How does a small protein grip a surface that mixes exposed loop backbone, oily side chains and a helix studded with charges? Polar groups that give up water need new partners, and nonpolar groups need a close fit. That is the problem posed by this site on the Activator of Hsp90 ATPase homologue 1/2-like C-terminal domain-containing protein from Planctomycetia.

The target sequence is: MNSSEVSPARCIQFDVAIPIEAPPERVWQALTLETNAWWLAEFRMVSADSTVTFDLSPGGQGLIETSLDGSFLQWYAVQAYFPQSKKIYLAGYLAADYGGPSTNLLILSVVVTDHGSELQLVDSHHGSVDEKTIASIQEGWQQLFGDGLKRYVEGLC

The starting minibinder, 89 residues long, is: SFRERREYRAGNQVYETLSVEEFDAEGERYANLRVRVTDIDDPARDVNAVFLFNVDAVGDPDFTADSLILIGFPNGFDIDPRAVLQLLR

Predicted structure:
Amino acid sequence: MNSSEVSPARCIQFDVAIPIEAPPERVWQALTLETNAWWLAEFRMVSADSTVTFDLSPGGQGLIETSLDGSFLQWYAVQAYFPQSKKIYLAGYLAADYGGPSTNLLILSVVVTDHGSELQLVDSHHGSVDEKTIASIQEGWQQLFGDGLKRYVEGLC
Amino acid sequence: SFRERREYRAGNQVYETLSVEEFDAEGERYANLRVRVTDIDDPARDVNAVFLFNVDAVGDPDFTADSLILIGFPNGFDIDPRAVLQLLR
């Protein structure tokens, strides 16, 4: 007899580093204030004409995608925001029917480099996760930030 | 080939390939299939979804809609993976 479901949980972490040929302040401005401008169409999960904004206020809406019909997806809640060091801690969740149940912590950082900036992502997933799903997410981050944000900041290619 | 097919109509929905991103995992080749699903009667109602699949397996006779793994955030549509499979045919 089983009145509940018990399954193994895993912890998988990966890093993504995206060099961007622009000053860190410009990358930070684009990342946090111009989010809707570079968020790729294929990453708009609520509707094709949704708006993606980064509400960094304490207890605010976080990284949120909204539609005019009132539908929304909170991609992440903001756990911590450090604008002077250009670092954001994000908390997210996946339901069982969407690759979970799992939680994840995403840390976004913008650092200076010899050739401009580097956007650094540290993404930890905890719960019902496997390597191919995590690789899928990692590839998604590479595309969204590596093609979306990078190309936007560098003046299009 | 899944790189050539871009659209499929299933009932009141149109399924469109937005992108296919290939990558390696666990010694096998996978892809993210990003799909737009639009309601024919209300084209302002659409969603995007991501399906993970094994590229090396896509031509196998036992590759079915169950071979597609929905990845990412929830959406508001009942997306039919059998229609998504047709984008790969």

Nothing here is measured at the bench; all structures and outcomes are computed predictions. Each design is compared with the parent, the best design so far. Mutations are always in the binder, and target residues are marked as such.

Is predicted binding worse or better with N to A at position 48 and F to P at position 73? Much better, and this design becomes the parent. On strand 4, N48 hydrogen-bonds to the backbone of target A41 and R44. Alanine instead allows a backbone-to-backbone bond with target M45, while binder R36 gains a bond to the target R44 backbone. In the loop, proline keeps target L73 but trades target W75 and L94 for M45 and Y98. Smaller side chains may let the backbones approach, though neither mutation can be credited alone.

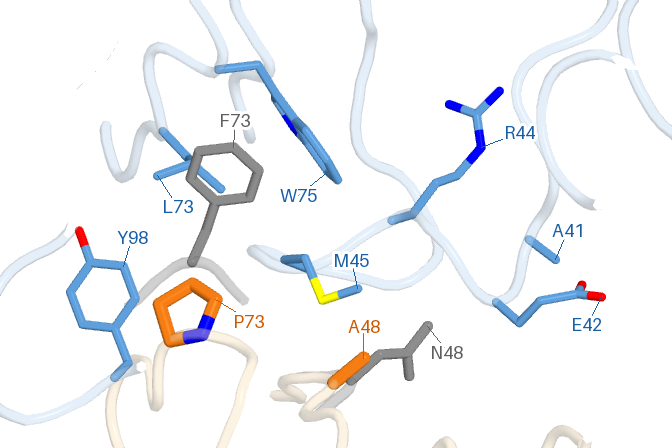
F73P and N48A near target R44, M45, L73 and Y98, with old side chains gray, new ones orange and target residues blue. The close-ups each come from a single predicted structure, whose polar contacts are dashed; the text counts only contacts that most of the models share.

Does D to N at position 46 weaken modelled binding? No, it strengthens it, and the mutation is carried forward. Both strand 4 residues touch target S47 and hydrogen-bond to the target A48 backbone, but an amide probably costs less than a charge to withdraw from water. Elsewhere, binder G72 gains a backbone bond with target Y98, and binder P73 reaches target W75.

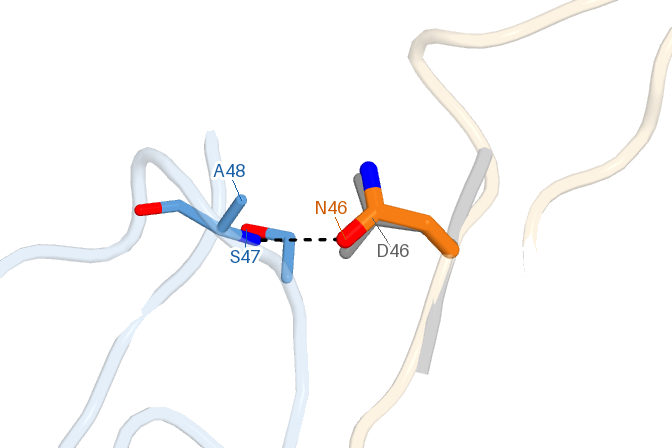
D46N beside target S47 and A48.

Would R to L at position 36 and A to D at position 48 likely compromise the binder's hold? Yes, severely in the prediction, so the parent stays. The model cannot place this design reliably. In the parent, R36 on strand 3 bonds to the backbone of target A41 and R44, which leucine's side chain cannot do. Aspartate also brings a charge where the binder's backbone pairs with target M45. Either could be responsible.

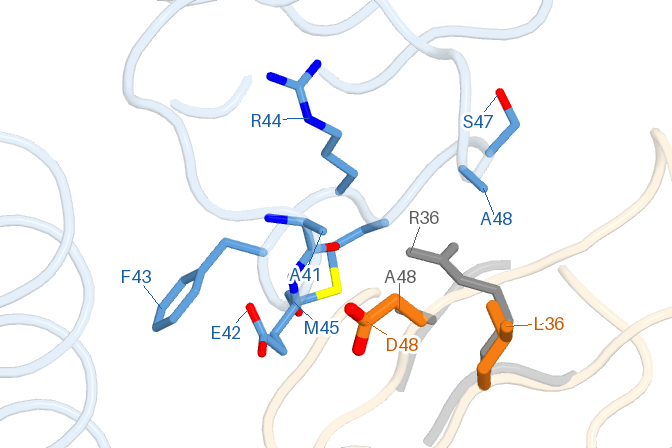
A48D and R36L with target A41, R44, M45 and A48.

Before R to T at position 34 and L to M at position 70 go on the order sheet, are they expected to hurt binding? Yes, predicted binding suffers, and neither is kept. R34 on strand 3 lies against target E42 and F43, whereas the shorter threonine reaches only E42, perhaps also giving up a helpful attraction to that acid. On strand 5, methionine keeps leucine's contact with target Y98 and adds a backbone bond with target G99, without making the pair an improvement.

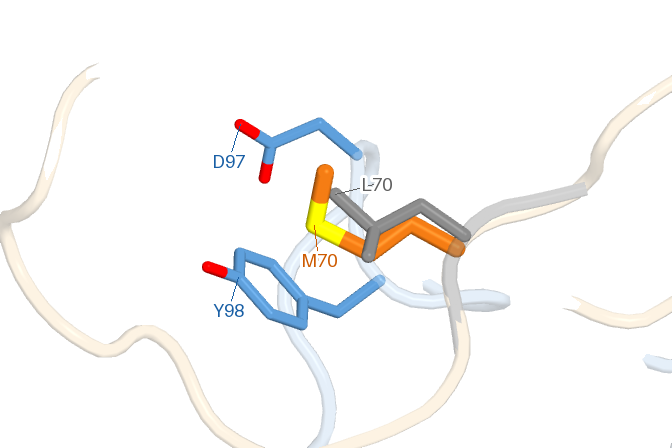
L70M near target D97 and Y98.

Does L to I at position 70 reduce predicted binding? No, it holds about level, and the parent keeps leucine. Both isomers rest against target Y98, suggesting that this ring accepts a nonpolar neighbor without much regard to its branching.

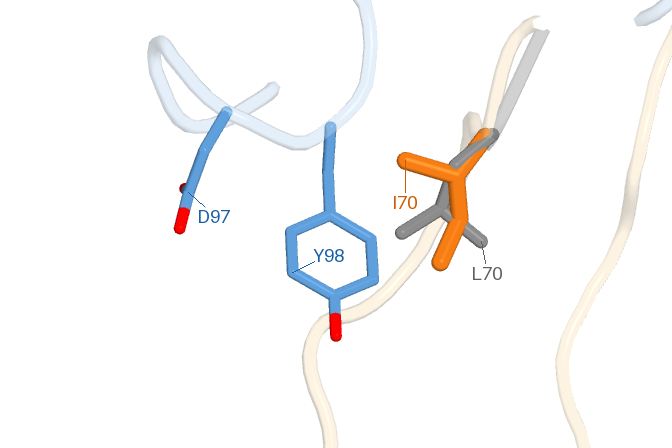
L70I beside target D97 and Y98.

Is computed binding worse or better with R to L at position 36 and I to L at position 71? Much worse, and both are dropped. Again no trustworthy bound arrangement emerges. The parent's I71, on strand 5, only grazes target Y98, G99, T133 and S136. Its replacement could matter, but the mutation shared with the earlier unplaceable design is the one that removes R36 and its bonds to the target loop.

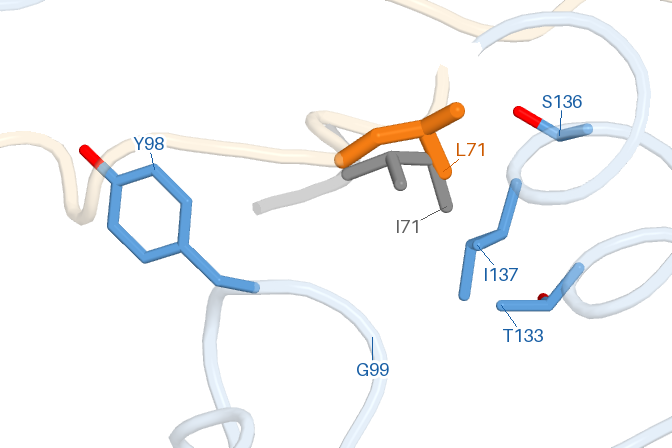
I71L, overlaid on the parent's pose, near target Y98, G99, T133 and S136.

Does F to E at position 23 weaken predicted binding? Yes, greatly, so phenylalanine stays. From strand 2, its ring covers A135, S136 and E139 on the target helix. Glutamate gains a hydrogen bond to the target S136 backbone but loses the E139 contact, and binder E21 slips off target Q143. Replacing a broad nonpolar face with an acid near an acidic helix probably costs far more than the new bond returns.

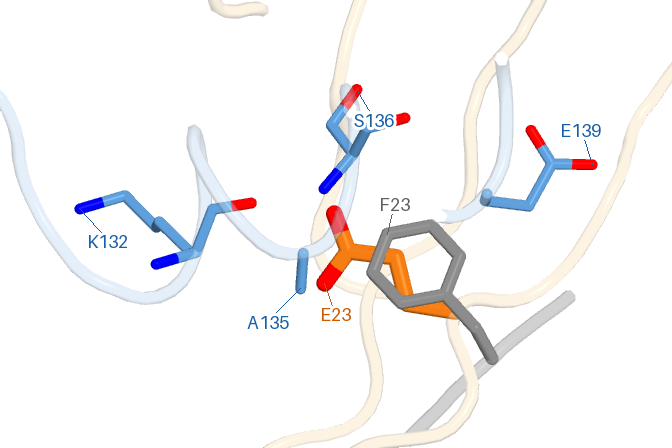
F23E against target A135, S136 and E139.

Would L to F at position 18 and P to L at position 74 likely loosen the hold on the target? Yes, the predicted loss is large, and the parent stands. Either residue at position 18, on strand 2, touches target E42. In the loop, P74 sits against target L73 and Y98, but leucine only brushes them, and binder G72 loses its bond to Y98. Proline's rigidity may shape this loop, although the phenylalanine could share the blame.

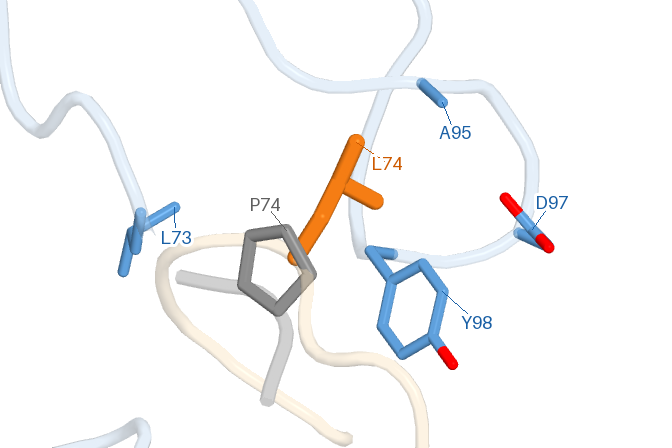
P74L near target L73 and Y98.

Before ordering R to M at position 36 and A to V at position 48, should we expect them to hurt binding? Yes, modelled binding suffers badly, and neither is adopted. Methionine has much of arginine's length but makes none of its bonds to the target backbone. Valine touches target E42, R44 and M45, yet the backbone pairing with M45 disappears, and binder P73 leaves target L73 and W75. Added nonpolar contact seems a poor substitute for these hydrogen bonds.

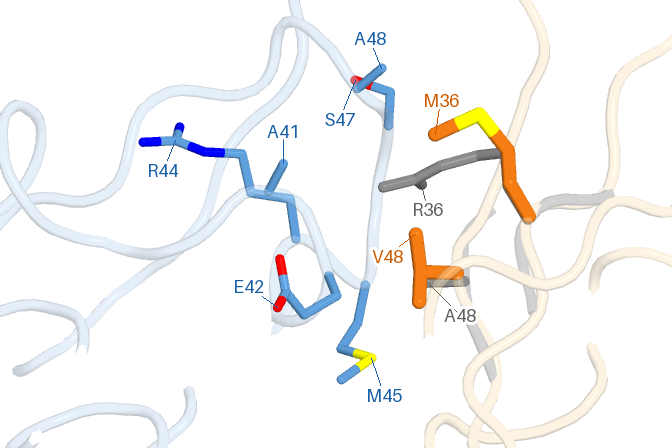
A48V and R36M among target A41, E42, R44 and M45.

Does N to Q at position 46 reduce computed binding? Yes, it does, and asparagine remains. Glutamine preserves the target S47 contact and the bond to the target A48 backbone, and adds contact with A48, while binder G72 loses its bond to target Y98. The local contacts do not explain the decline; the longer side chain may be costlier to fix in place.

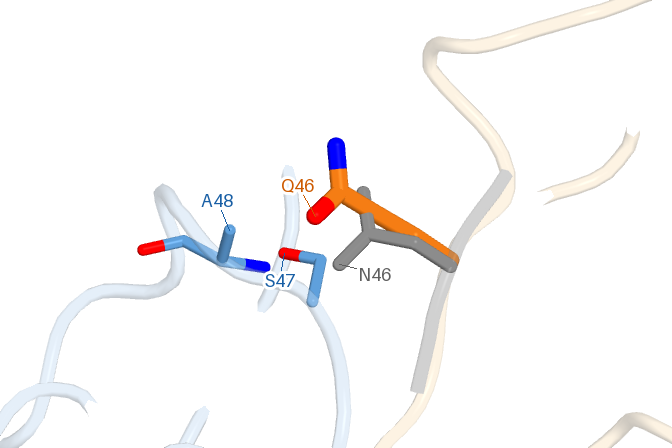
N46Q beside target S47 and A48.

Is predicted binding worse or better with V to N at position 47 and V to I at position 50? Worse, so both strand 4 valines stay. Position 47 only skims target M45 and V46 before and after, while isoleucine at 50 makes fuller contact with M45. Binder G72 again loses its bond to target Y98. The contacts offer no clear cause, but asparagine generally suits a strand less well than valine.

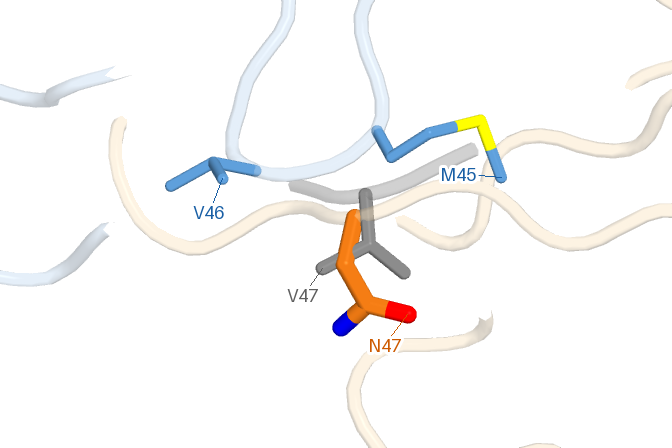
V47N near target M45 and V46.

Does V to I at position 50, together with L to M at position 70, weaken modelled binding? No, it looks unaffected, and the parent is retained. Isoleucine again settles against target M45, and methionine keeps target Y98 while adding the backbone bond with target G99. Since this pair is tolerated, the earlier losses in designs carrying these mutations more likely come from their companions, threonine at 34 and asparagine at 47.

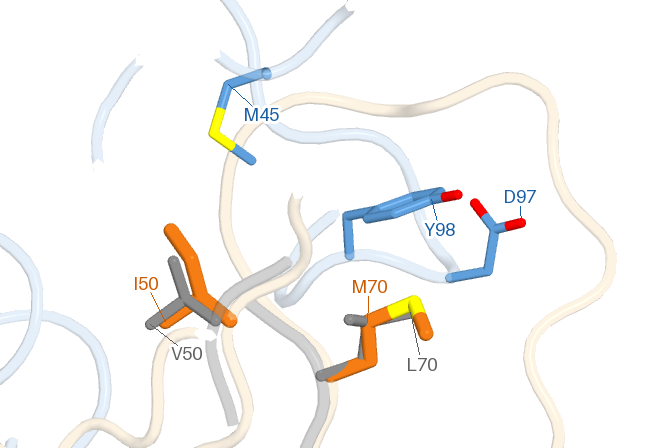
L70M and V50I with target M45, D97 and Y98.

Would E to R at position 21 and I to M at position 71 likely compromise the hold? Unlikely; it is predicted to tighten, and this design becomes the parent. On strand 2, E21 lies against target E139 and Q143, with the like charge of target E42 nearby. Arginine keeps those helix contacts and forms salt bridges with target E139 and D147. Methionine reaches target T133 and I137, where isoleucine makes little contact, and binder S19 gains a bond to target Q143. Charge matching and better packing may both contribute. The gain comes despite losing the bond from binder G72 to target Y98, so that bond appears dispensable.

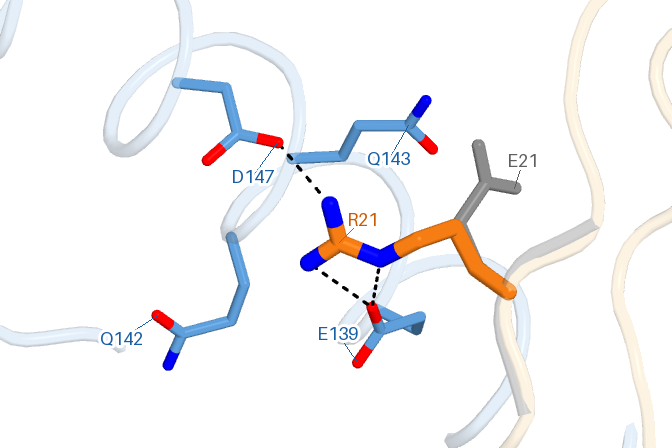
E21R near target E139, Q143 and D147.

Before E to Q at position 22 goes on the order sheet, is it predicted to hurt binding? No, it is essentially neutral, and is not carried forward. Both residues, on strand 2, have only glancing contact with target E139, so this charge probably lies too far out to matter.

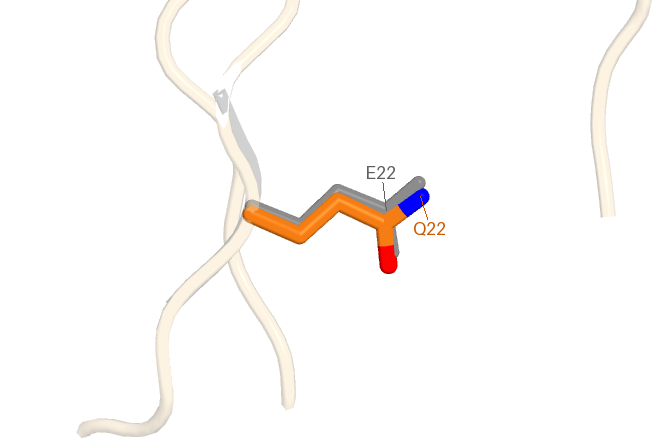
E22Q, with no target residue close enough to be drawn.

Does R to Q at position 36, with V to I at position 50, reduce predicted binding? Yes, it reduces it, and the parent stays. Glutamine can donate hydrogen bonds, but it fails to reproduce arginine's bonds to target A41 and R44, perhaps for lack of reach. Binder A48 also loses its backbone pairing with target M45, and isoleucine merely brushes target S136. As isoleucine is tolerated in an earlier design, losing arginine is the likelier cause.

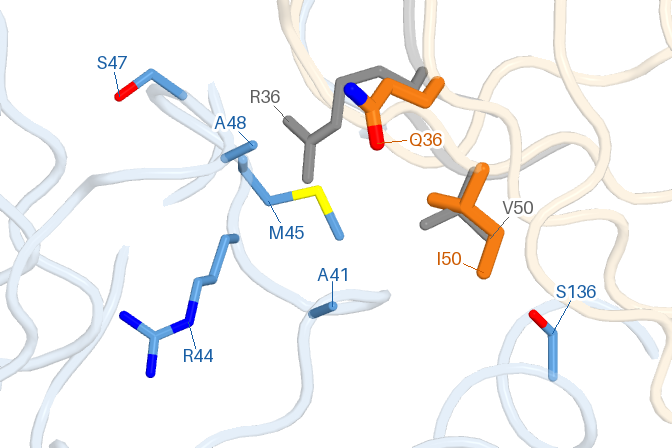
R36Q and V50I near target A41, R44, M45 and S136.

Is computed binding worse or better with N to T at position 46? Neither; it is about unchanged, and asparagine is kept. Threonine touches target S47 and A48 without the hydrogen bond. Meanwhile binder V47 meets target V46, binder G72 regains its bond to target Y98, and binder P73 returns to target W75, which may compensate. Across the residues tried at 46, being short and uncharged seems to count for more than that hydrogen bond.

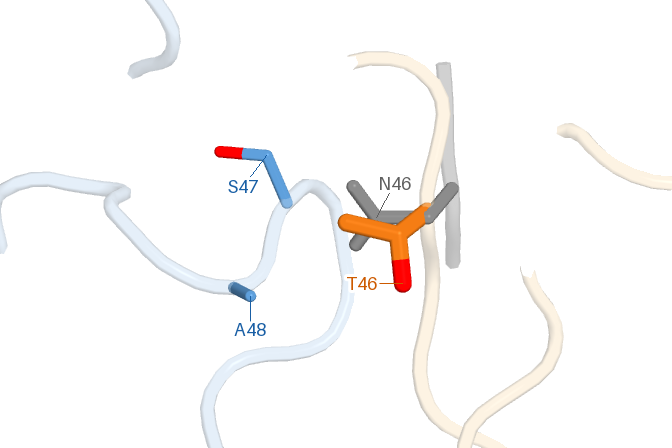
N46T beside target S47 and A48.

The best design overall carries R21, N46, A48, M71 and P73, and is predicted to bind far better than the start, with a confidently modelled interface.

Its sequence is: SFRERREYRAGNQVYETLSVREFDAEGERYANLRVRVTDIDDPARNVAAVFLFNVDAVGDPDFTADSLILMGPPNGFDIDPRAVLQLLR

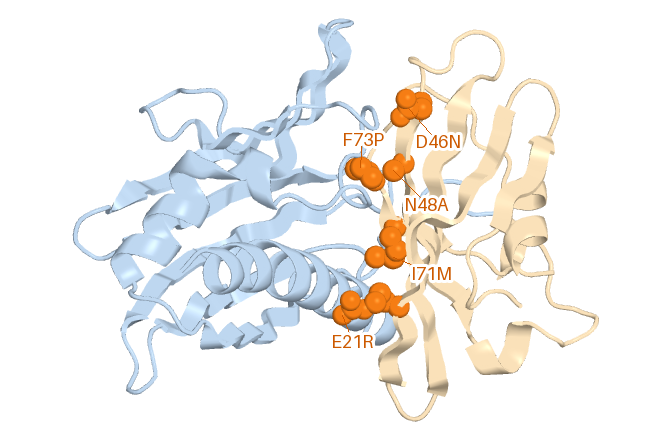
The whole final complex, with the target pale blue, the binder pale orange and side chains that differ from the start as orange spheres.

What does this target want from a binder? Along the target loop from A41 to A48, the predictions favor partners for exposed backbone: arginine at binder position 36, a small alanine at 48 that permits backbone pairing, and a short neutral residue at 46. Arginine at 34 also appears useful beside target E42 and F43. Along the target helix, they favor phenylalanine at binder position 23, and the combination of arginine at 21, facing target E139 and D147, with methionine at 71, against target T133 and I137. Near target L73 and Y98, the favored designs have prolines at 73 and 74, though neither is tested alone. Positions 22, 50 and 70 appear to tolerate conservative mutations.

The predictions argue against an acid at 23 and against aspartate or glutamine at 46. From paired mutations, they also caution against replacing R36 or P74, enlarging A48, shortening R34 or putting asparagine at 47.